The target is a bacterial DapH/DapD/GlmU-related protein.

Target sequence: MRGLRYYTIGDYGRRALWAVVQPFFRYSPRWIWGWRNLLLRSFGAQVAAGVRIYPTARLHQPWNLQIGARTTIAWQTTLYALGPIVIGQDCVISQGSHLCAGSHDFRDPEFPLLKLPIQIGDGVWIASEAFIGPGVTLGDRAVVGARSVVVRSVAPGTVVAGNPARPVGDR

Starting minibinder sequence: MDKKLMKAVLKRMKALAKMLAAGNDGDENAEKMLEMMKEGLEVLKAMYAEAGDDDEEENEEFQKLFDEIESYL

Predicted starting complex, target first:
């Protein structure tokens, strides 16, 4: 059996390299938006023009991220991209919010890991400290209220709030 | 090892090091970041060396990048 150290560069090179450079992302000066975007693109992320990602955003597996133009990813957010996370343009993902593209199928005795994508349309506002669950689609211009837990997809232009989040109005 | 990725990363680190060196006289956060870059660069060198490659031209290219980054640290 070949040891992990002989195979590590081939299989885990990208993950190891991301781990080494994450502190430079995390502690980078806030105003160097372009540098953070270029770093992510080096790792395979699709980051469009004008994207602003705060340094304290926690980004897992950046190769699974697609972020549309002029979108802001605020401080202390988490993009847990076990499955793809696709975010449209002109969105605001406010501070402390968590996009979780992974789960388990608890109905299956094997408890398998599910890598379910999150798709966020254009012009979406996710307020502070919200949770977006795996497999959720947020339609264009949807609004997610602060501290909401969204486990069902949201139609375009709909305002949702609560845990679990429910429609409370239109935008 | 994906050497194309490592080269891209080293170029990003060089740009950051240059910005920190040029604009952050006496800034405690900048000094901490430059120190972290020293440590991270040593890890990156070790990763490159472990990959083991006889391509002299490529090795010289990477050594130049390592040296350039260090010149700011």
């Amino acid at each position: 059996m070949r040891g992990l150290r002989y195979y590590t560069i081939g299989d885990y090179g990208r993950r190891a390299l991301w781990a080494v450079v994450q502190p430079f992302f995390r502690y980078s000066p806030r105003w160097i938006w372009g540098w953070r975007n270029l770093l992510l693109r080096s790792f395979g992320a699709q980051v469009a023009a004008g994207v602003r990602i705060y340094p304290t955003a926690r980004l897992h597996q950046p190769w699974n991220l697609q972020i549309g133009a002029r979108t802001t990813i605020a401080w202390q957010t988490t993009l847990y991209a076990l499955g793809p996370i696709v975010i449209g343009q002109d969105c605001v993902i406010s501070q402390g919010s968590h996009l979780c593209a992974g789960s388990h199928d608890f109905r299956d005795p094997e408890f398998p890991l599910l890598k379910l994508p999150i798709q966020i349309g254009d012009g979406v506002w996710i307020a502070s400290e919200a949770f977006i669950g795996p497999g959720v689609t947020l339609g264009d211009r949807a609004v997610v209220g602060a501290r909401s837990v969204v486990v069902r997809s949201v139609a375009p232009g709909t305002v949702v709030a609560g845990n679990p989040a429910r429609p409370v109005g239109d935008r | 090892m994906d050497k194309k990725l490592m080269k891209a990363v080293l170029k990003r680190m060089k740009a950051l090091a240059k910005m920190l060196a040029a604009g952050n006289d006496g800034d405690e956060n900048a000094e901490k970041m430059l120190e972290m870059m020293k440590e991270g660069l040593e890890v990156l060198k070790a990763m490159y060396a472990e990959a083991g490659d006889d391509d002299e031209e490529e090795n010289e290219e990477f050594q130049k990048l390592f040296d350039e980054i260090e010149s700011y640290l």

All structures and effects described here are computed predictions, judged at the binding interface, and none has been measured.

The first step makes two mutations in the binder: L20Y in helix 1, where the leucine only grazes target P29, and M33R in helix 2, where the methionine rests against target F24 and Y27. Predicted binding is far weaker, and the starting design remains the baseline. The variant cannot be placed on the target with confidence, so its contacts are unknown. A charge in place of a nonpolar contact is a plausible cause, but the bulkier tyrosine could also contribute.

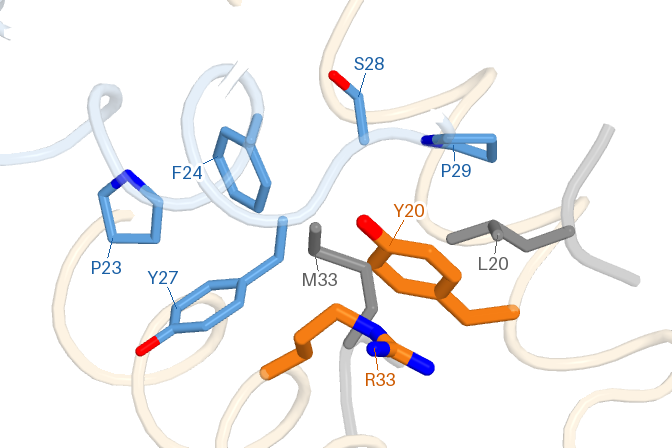
M33R and L20Y near target P23, F24, Y27, S28 and P29, with old side chains in gray, new ones in orange and target residues in blue. These views use one predicted model apiece and draw its polar contacts as dashes; the text counts only contacts that most of the models share.

Next, M36R replaces a helix 2 methionine that lies against target P23 and Y27. The variant is predicted to bind more weakly and is set aside. No dependable bound arrangement emerges. Arginine is long and flexible like methionine, but its charged tip probably suits the proline and tyrosine rings less well.

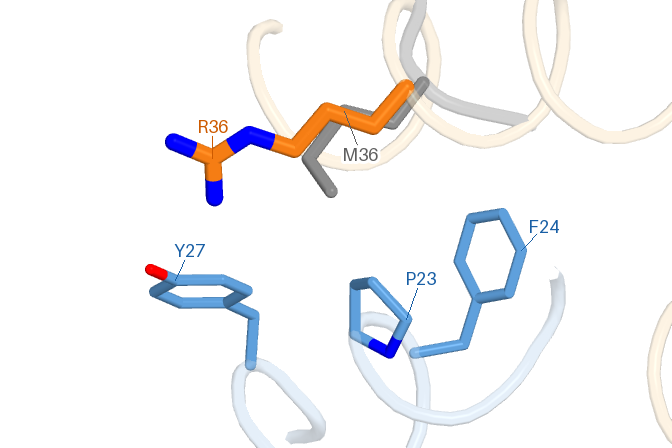
M36R beside target P23, F24 and Y27.

M36E puts the opposite charge at the same site, again in place of the methionine that meets target P23 and Y27. Predicted binding is much weaker than for the baseline, which stands. The model gives no reliable placement. Since both charges do harm, the likely problem is the loss of nonpolar surface, with the shorter glutamate especially costly to shield from water.

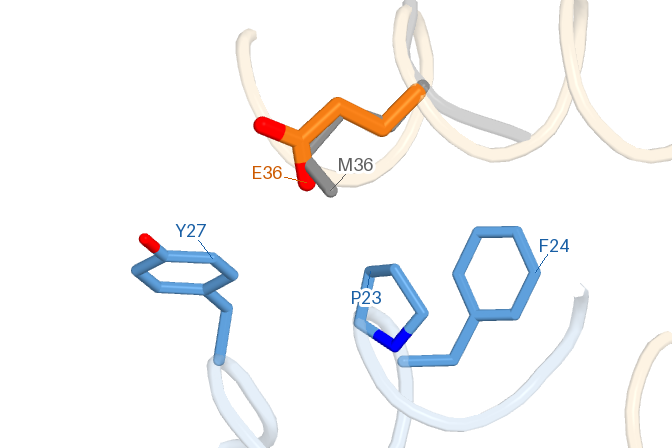
M36E laid onto the baseline's pose, with target P23, F24 and Y27.

In helix 1, L16P changes a leucine that contacts target W35. This design is predicted to bind far more weakly and is dropped. Its position on the target is uncertain. Proline lacks the backbone amide hydrogen that a helix uses for hydrogen bonding, so it may distort helix 1 and disturb much more than the contact with W35.

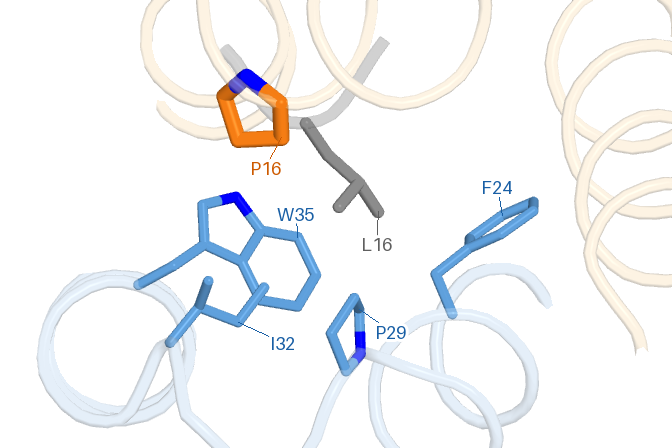
L16P superimposed on the baseline's pose, with target F24, P29, I32 and W35.

M47Y introduces an aromatic ring further along helix 2, where the methionine touches target A16. The result is weaker predicted binding, so the methionine stays. There is no trustworthy complex to inspect, but a broad, rigid ring may fit poorly against the target helix where a flexible chain can adapt.

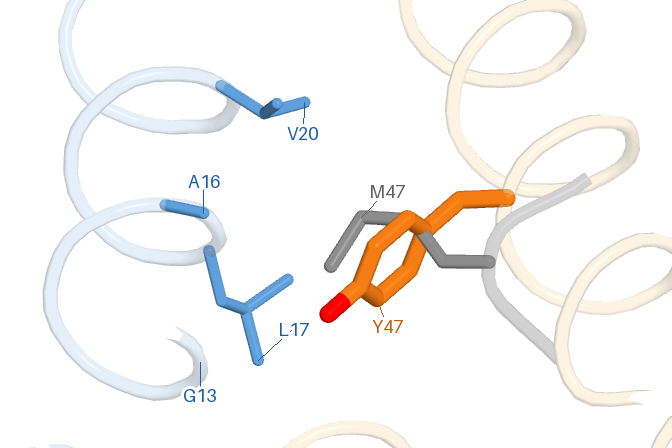
M47Y near target G13, A16, L17 and V20.

The following step pairs M36S and A51L, both in helix 2. Binder M36 sits against target P23 and Y27, while A51 has no consistent partner on the target. Predicted binding becomes far weaker, and neither mutation is kept. The bound arrangement is unresolved. Serine is probably too short and polar to replace the methionine, which agrees with the other substitutions at 36, although an effect of A51L cannot be excluded.

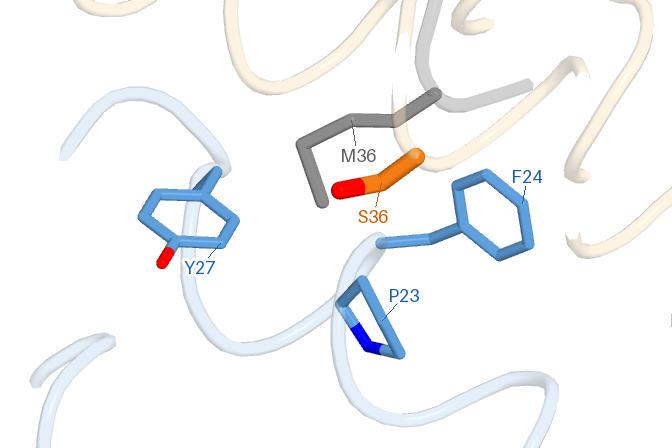
M36S with target P23, F24 and Y27.

Near the start of helix 1, L5R replaces a leucine nestled among target R14, L17, S42 and F43. The variant is predicted to bind much more weakly, leaving the baseline unchanged. It has no convincing placement. The likely difficulty is that arginine brings a charge into a largely hydrophobic site, and close to the like charge of target R14.

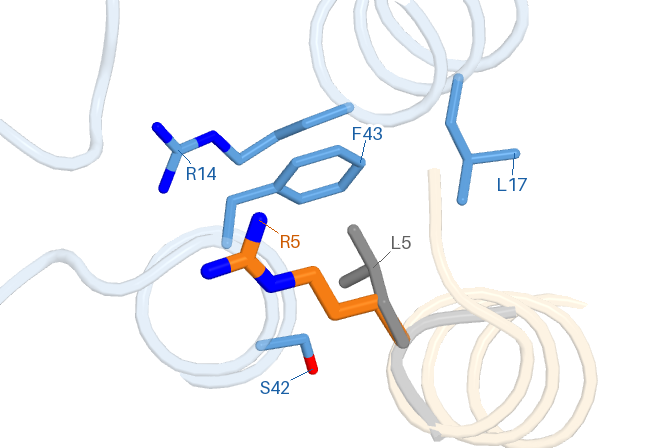
L5R laid onto the baseline's pose, among target R14, L17, S42 and F43.

E50L exchanges an acidic residue for a hydrophobic one late in helix 2, where the glutamate makes no lasting contact with the target. Predicted binding is stronger, and this design becomes the baseline. The leucine makes no lasting contact either, and elsewhere binder M19 loses its contact with target I32. The contacts do not explain the gain. An indirect effect on the helix or on the binder's charge is possible.

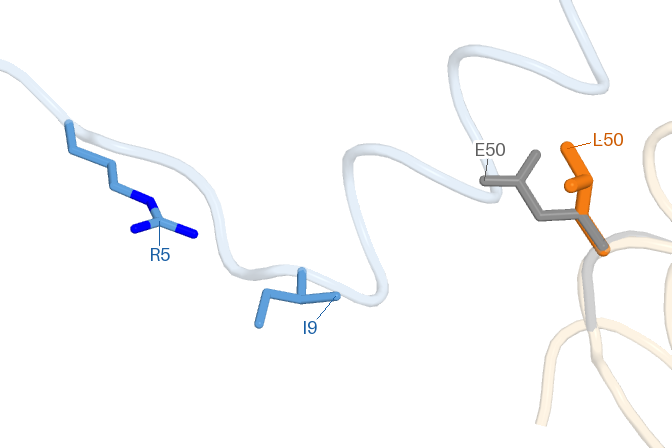
E50L, with target R5 and I9.

On the baseline that now carries E50L, V43W enlarges a helix 2 valine that meets target V20. Predicted binding is far weaker, and the valine is retained. The variant's contacts cannot be assigned with confidence. Two facing valines suggest closely spaced helices, which may leave too little room for a tryptophan.

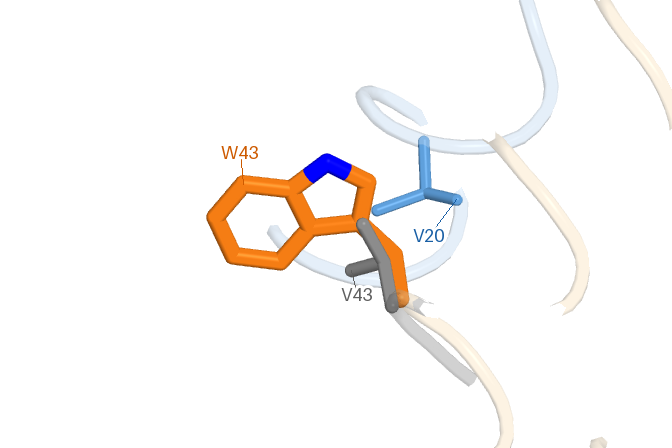
V43W opposite target V20.

M36E is then tried on the E50L background, where the binder's methionine touches target P23, F24 and Y27. Once again the design is predicted to bind far more weakly and is discarded. No reliable complex is obtained. The same result on two backgrounds supports the inference that a carboxylate is poorly suited to this cluster of rings.

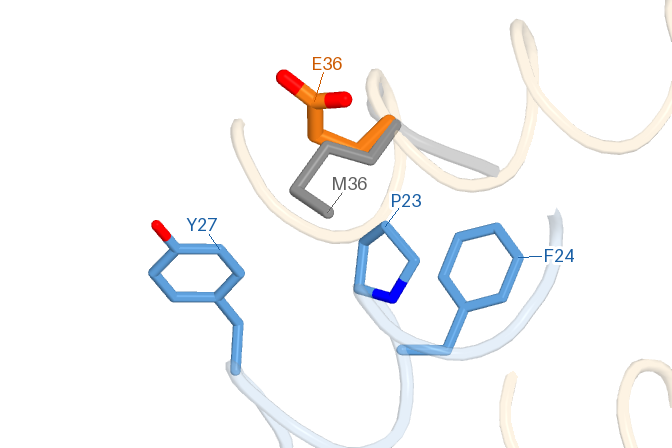
M36E superimposed on the pose of the E50L baseline, with target P23, F24 and Y27.

R12Q alters a helix 1 arginine that lies along target W35, L38 and L39 and has a backbone hydrogen bond with W35. Predicted binding is weaker, so the arginine stays. Glutamine preserves the hydrogen bond and the contacts with the leucines but no longer packs against W35, while binder L5 gains a contact with target S42. Arginine's longer reach and flat guanidinium group may matter here because they cover the tryptophan ring.

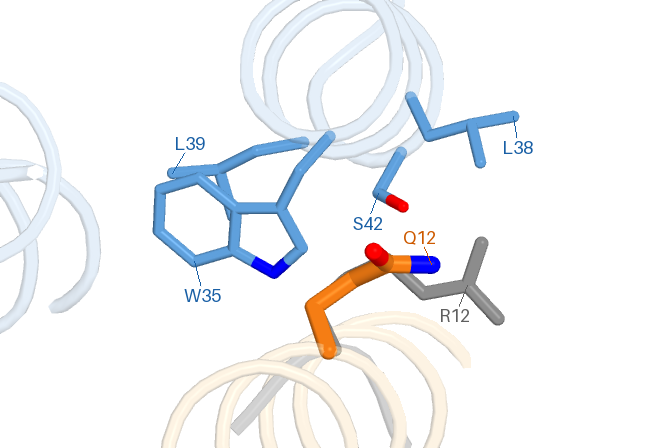
R12Q beside target W35, L38, L39 and S42.

The next step combines M13L in helix 1 with M33I in helix 2. Both methionines contact target F24, and M33 also reaches target Y27. The double mutant is predicted to bind more weakly and is not adopted. Binder L13 still meets F24, whereas I33 keeps only Y27, and binder M19 regains target I32. The lost contact with F24 suggests that the branched isoleucine lacks the necessary reach, but the two mutations are not tested separately.

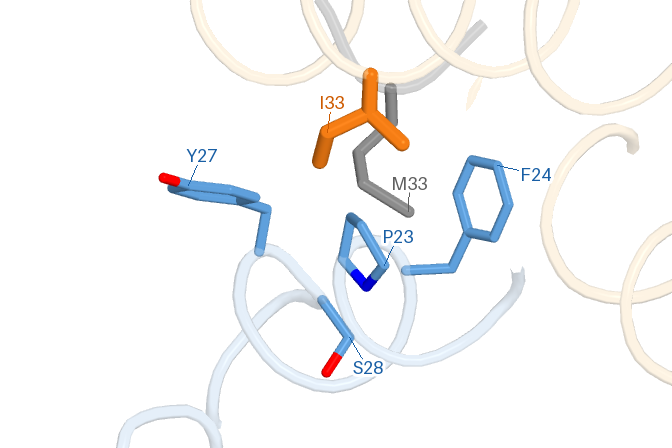
M33I near target P23, F24, Y27 and S28.

L16A and E31K come together. The helix 1 leucine rests on target W35, and the helix 2 glutamate has no regular contact with the target. This variant is predicted to bind more tightly, and both mutations join E50L in the baseline. Binder A16 still touches W35, while K31 finds no regular partner. Nearby, binder M19 trades target W35 for I32, binder V9 picks up target V21, and binder K32 picks up target Y27. A smaller residue that favors a helix, as proline does not, may let the binder settle differently. The charge reversal at 31 could also be responsible, so neither mutation can take the credit alone.

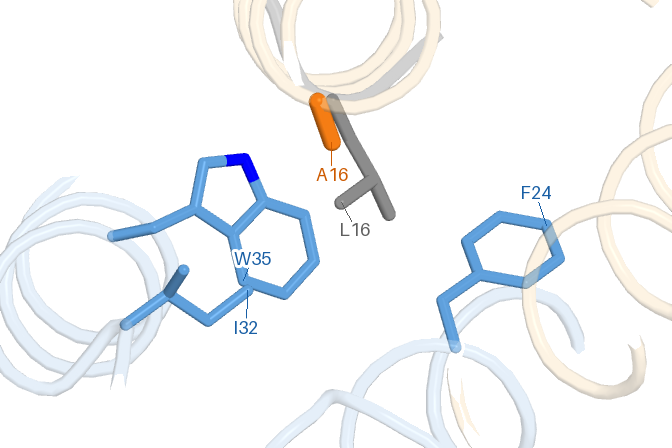
L16A with target F24, I32 and W35.

Two helix 2 mutations follow, M33L and V43M. In the current baseline, binder M33 is surrounded by target F24, Y27, S28, I32 and W35, and binder V43 faces target V20. Predicted binding is much weaker, and the pair is rejected. The model cannot settle on a placement. Both mutations preserve hydrophobic character, so shape is the likelier issue: leucine may fit the methionine's niche poorly, the longer chain at 43 may crowd V20, or both.

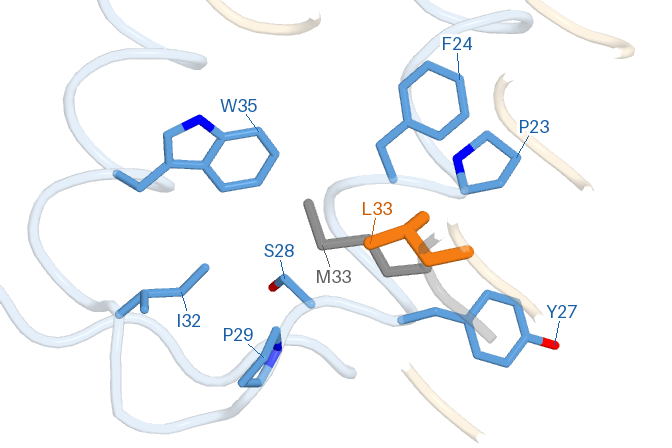
M33L among target P23, F24, Y27, S28, P29, I32 and W35.

D53S removes a negative charge from a binder loop, at a position with no persistent target contact. Stronger binding is predicted, and the mutation is carried into the baseline. The serine likewise forms no persistent contact, so the interface offers no direct explanation. A change in the loop's conformational preference or in overall charge might be involved.

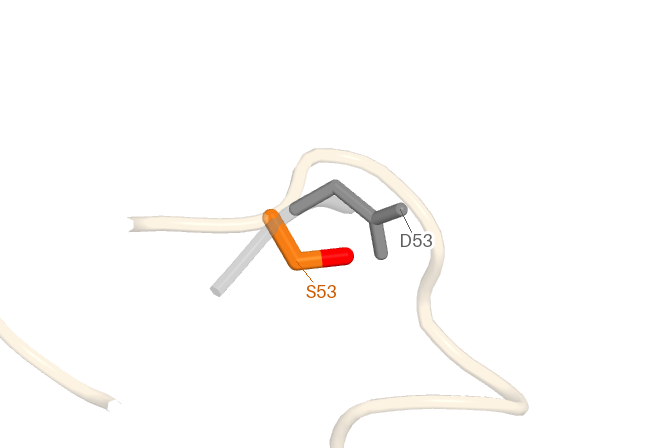
D53S in a binder loop, with no target residue close enough to be drawn.

Back in helix 1, M6L changes a methionine that leans on target L17. Predicted binding is essentially unchanged, and the baseline keeps its methionine. The leucine only brushes L17, which suggests that close packing at this position contributes little, at least while the side chain remains hydrophobic.

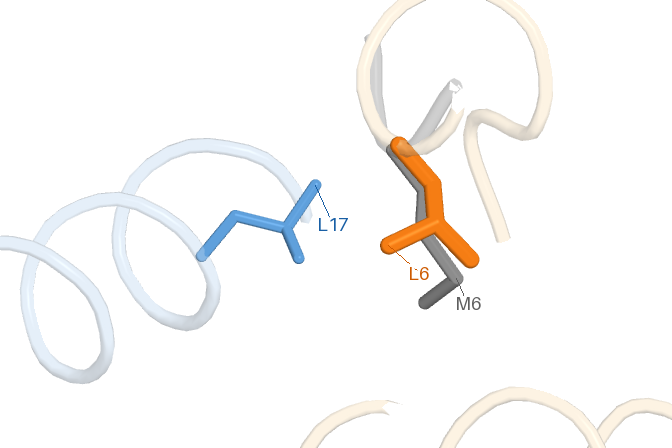
M6L next to target L17.

A8R lengthens a helix 1 alanine that lies just within reach of target S42. The variant is predicted to bind about as tightly as the baseline and is not taken up. The arginine rests against S42 and forms a hydrogen bond to its backbone. The cost of displacing water and ordering a long side chain may cancel the benefit of that bond.

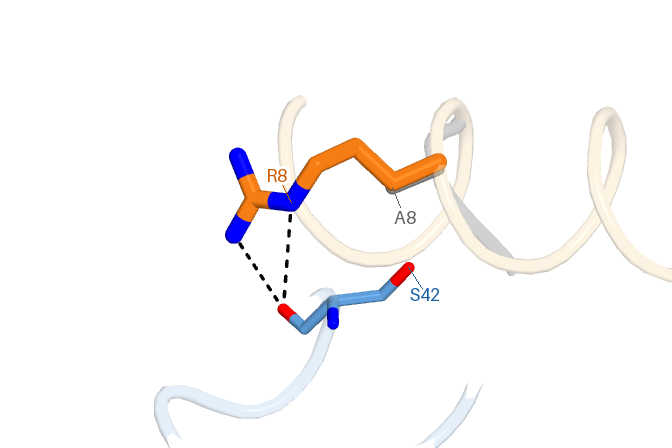
A8R next to target S42.

The best design overall carries L16A, E31K, E50L and D53S. It is predicted to bind far more tightly than the starting design, and its interface is modelled with confidence.

Final sequence: MDKKLMKAVLKRMKAAAKMLAAGNDGDENAKKMLEMMKEGLEVLKAMYALAGSDDEEENEEFQKLFDEIESYL

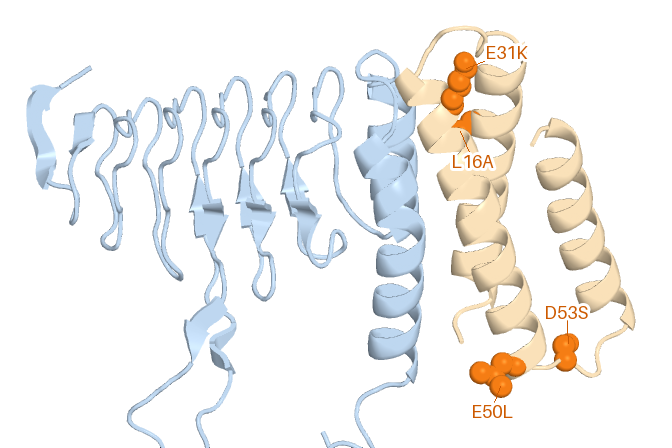
The whole final complex, with the target in pale blue, the binder in pale orange and the side chains that differ from the start as orange spheres.

The predictions favor a binder that lays two helices across a mostly hydrophobic, aromatic-rich face of the target. On binder helix 1, they favor leucine at 5 against target R14, L17 and F43, and arginine at 12 along target L38 and L39, with a backbone hydrogen bond to W35. Alanine at 16 is enough to meet target W35. Nonpolar residues complete this side, with binder V9 on target V21 and F43, binder M13 on target F24, and binder M19 and L20 on the target loop around W31.

On binder helix 2, the predictions favor flexible, nonpolar side chains around target P23, F24 and Y27. The evidence is clearest for binder M36, where every replacement tried weakens predicted binding. Binder M33, which reaches target F24, S28, I32 and W35, also appears worth keeping, though it is only ever changed alongside another residue. Further along, a compact valine at 43 suits target V20, and methionine is preferred to tyrosine at 47, which ends up against target L17.

Each step that strengthens predicted binding removes an acidic residue outside the direct interface while retaining the main hydrophobic contacts, although charge is not established as the cause. An added hydrogen bond from binder position 8 brings no clear gain. The changes that the predictions argue against are charged or small polar residues at the binder's hydrophobic anchors, large rings at 43 and 47, and proline within helix 1.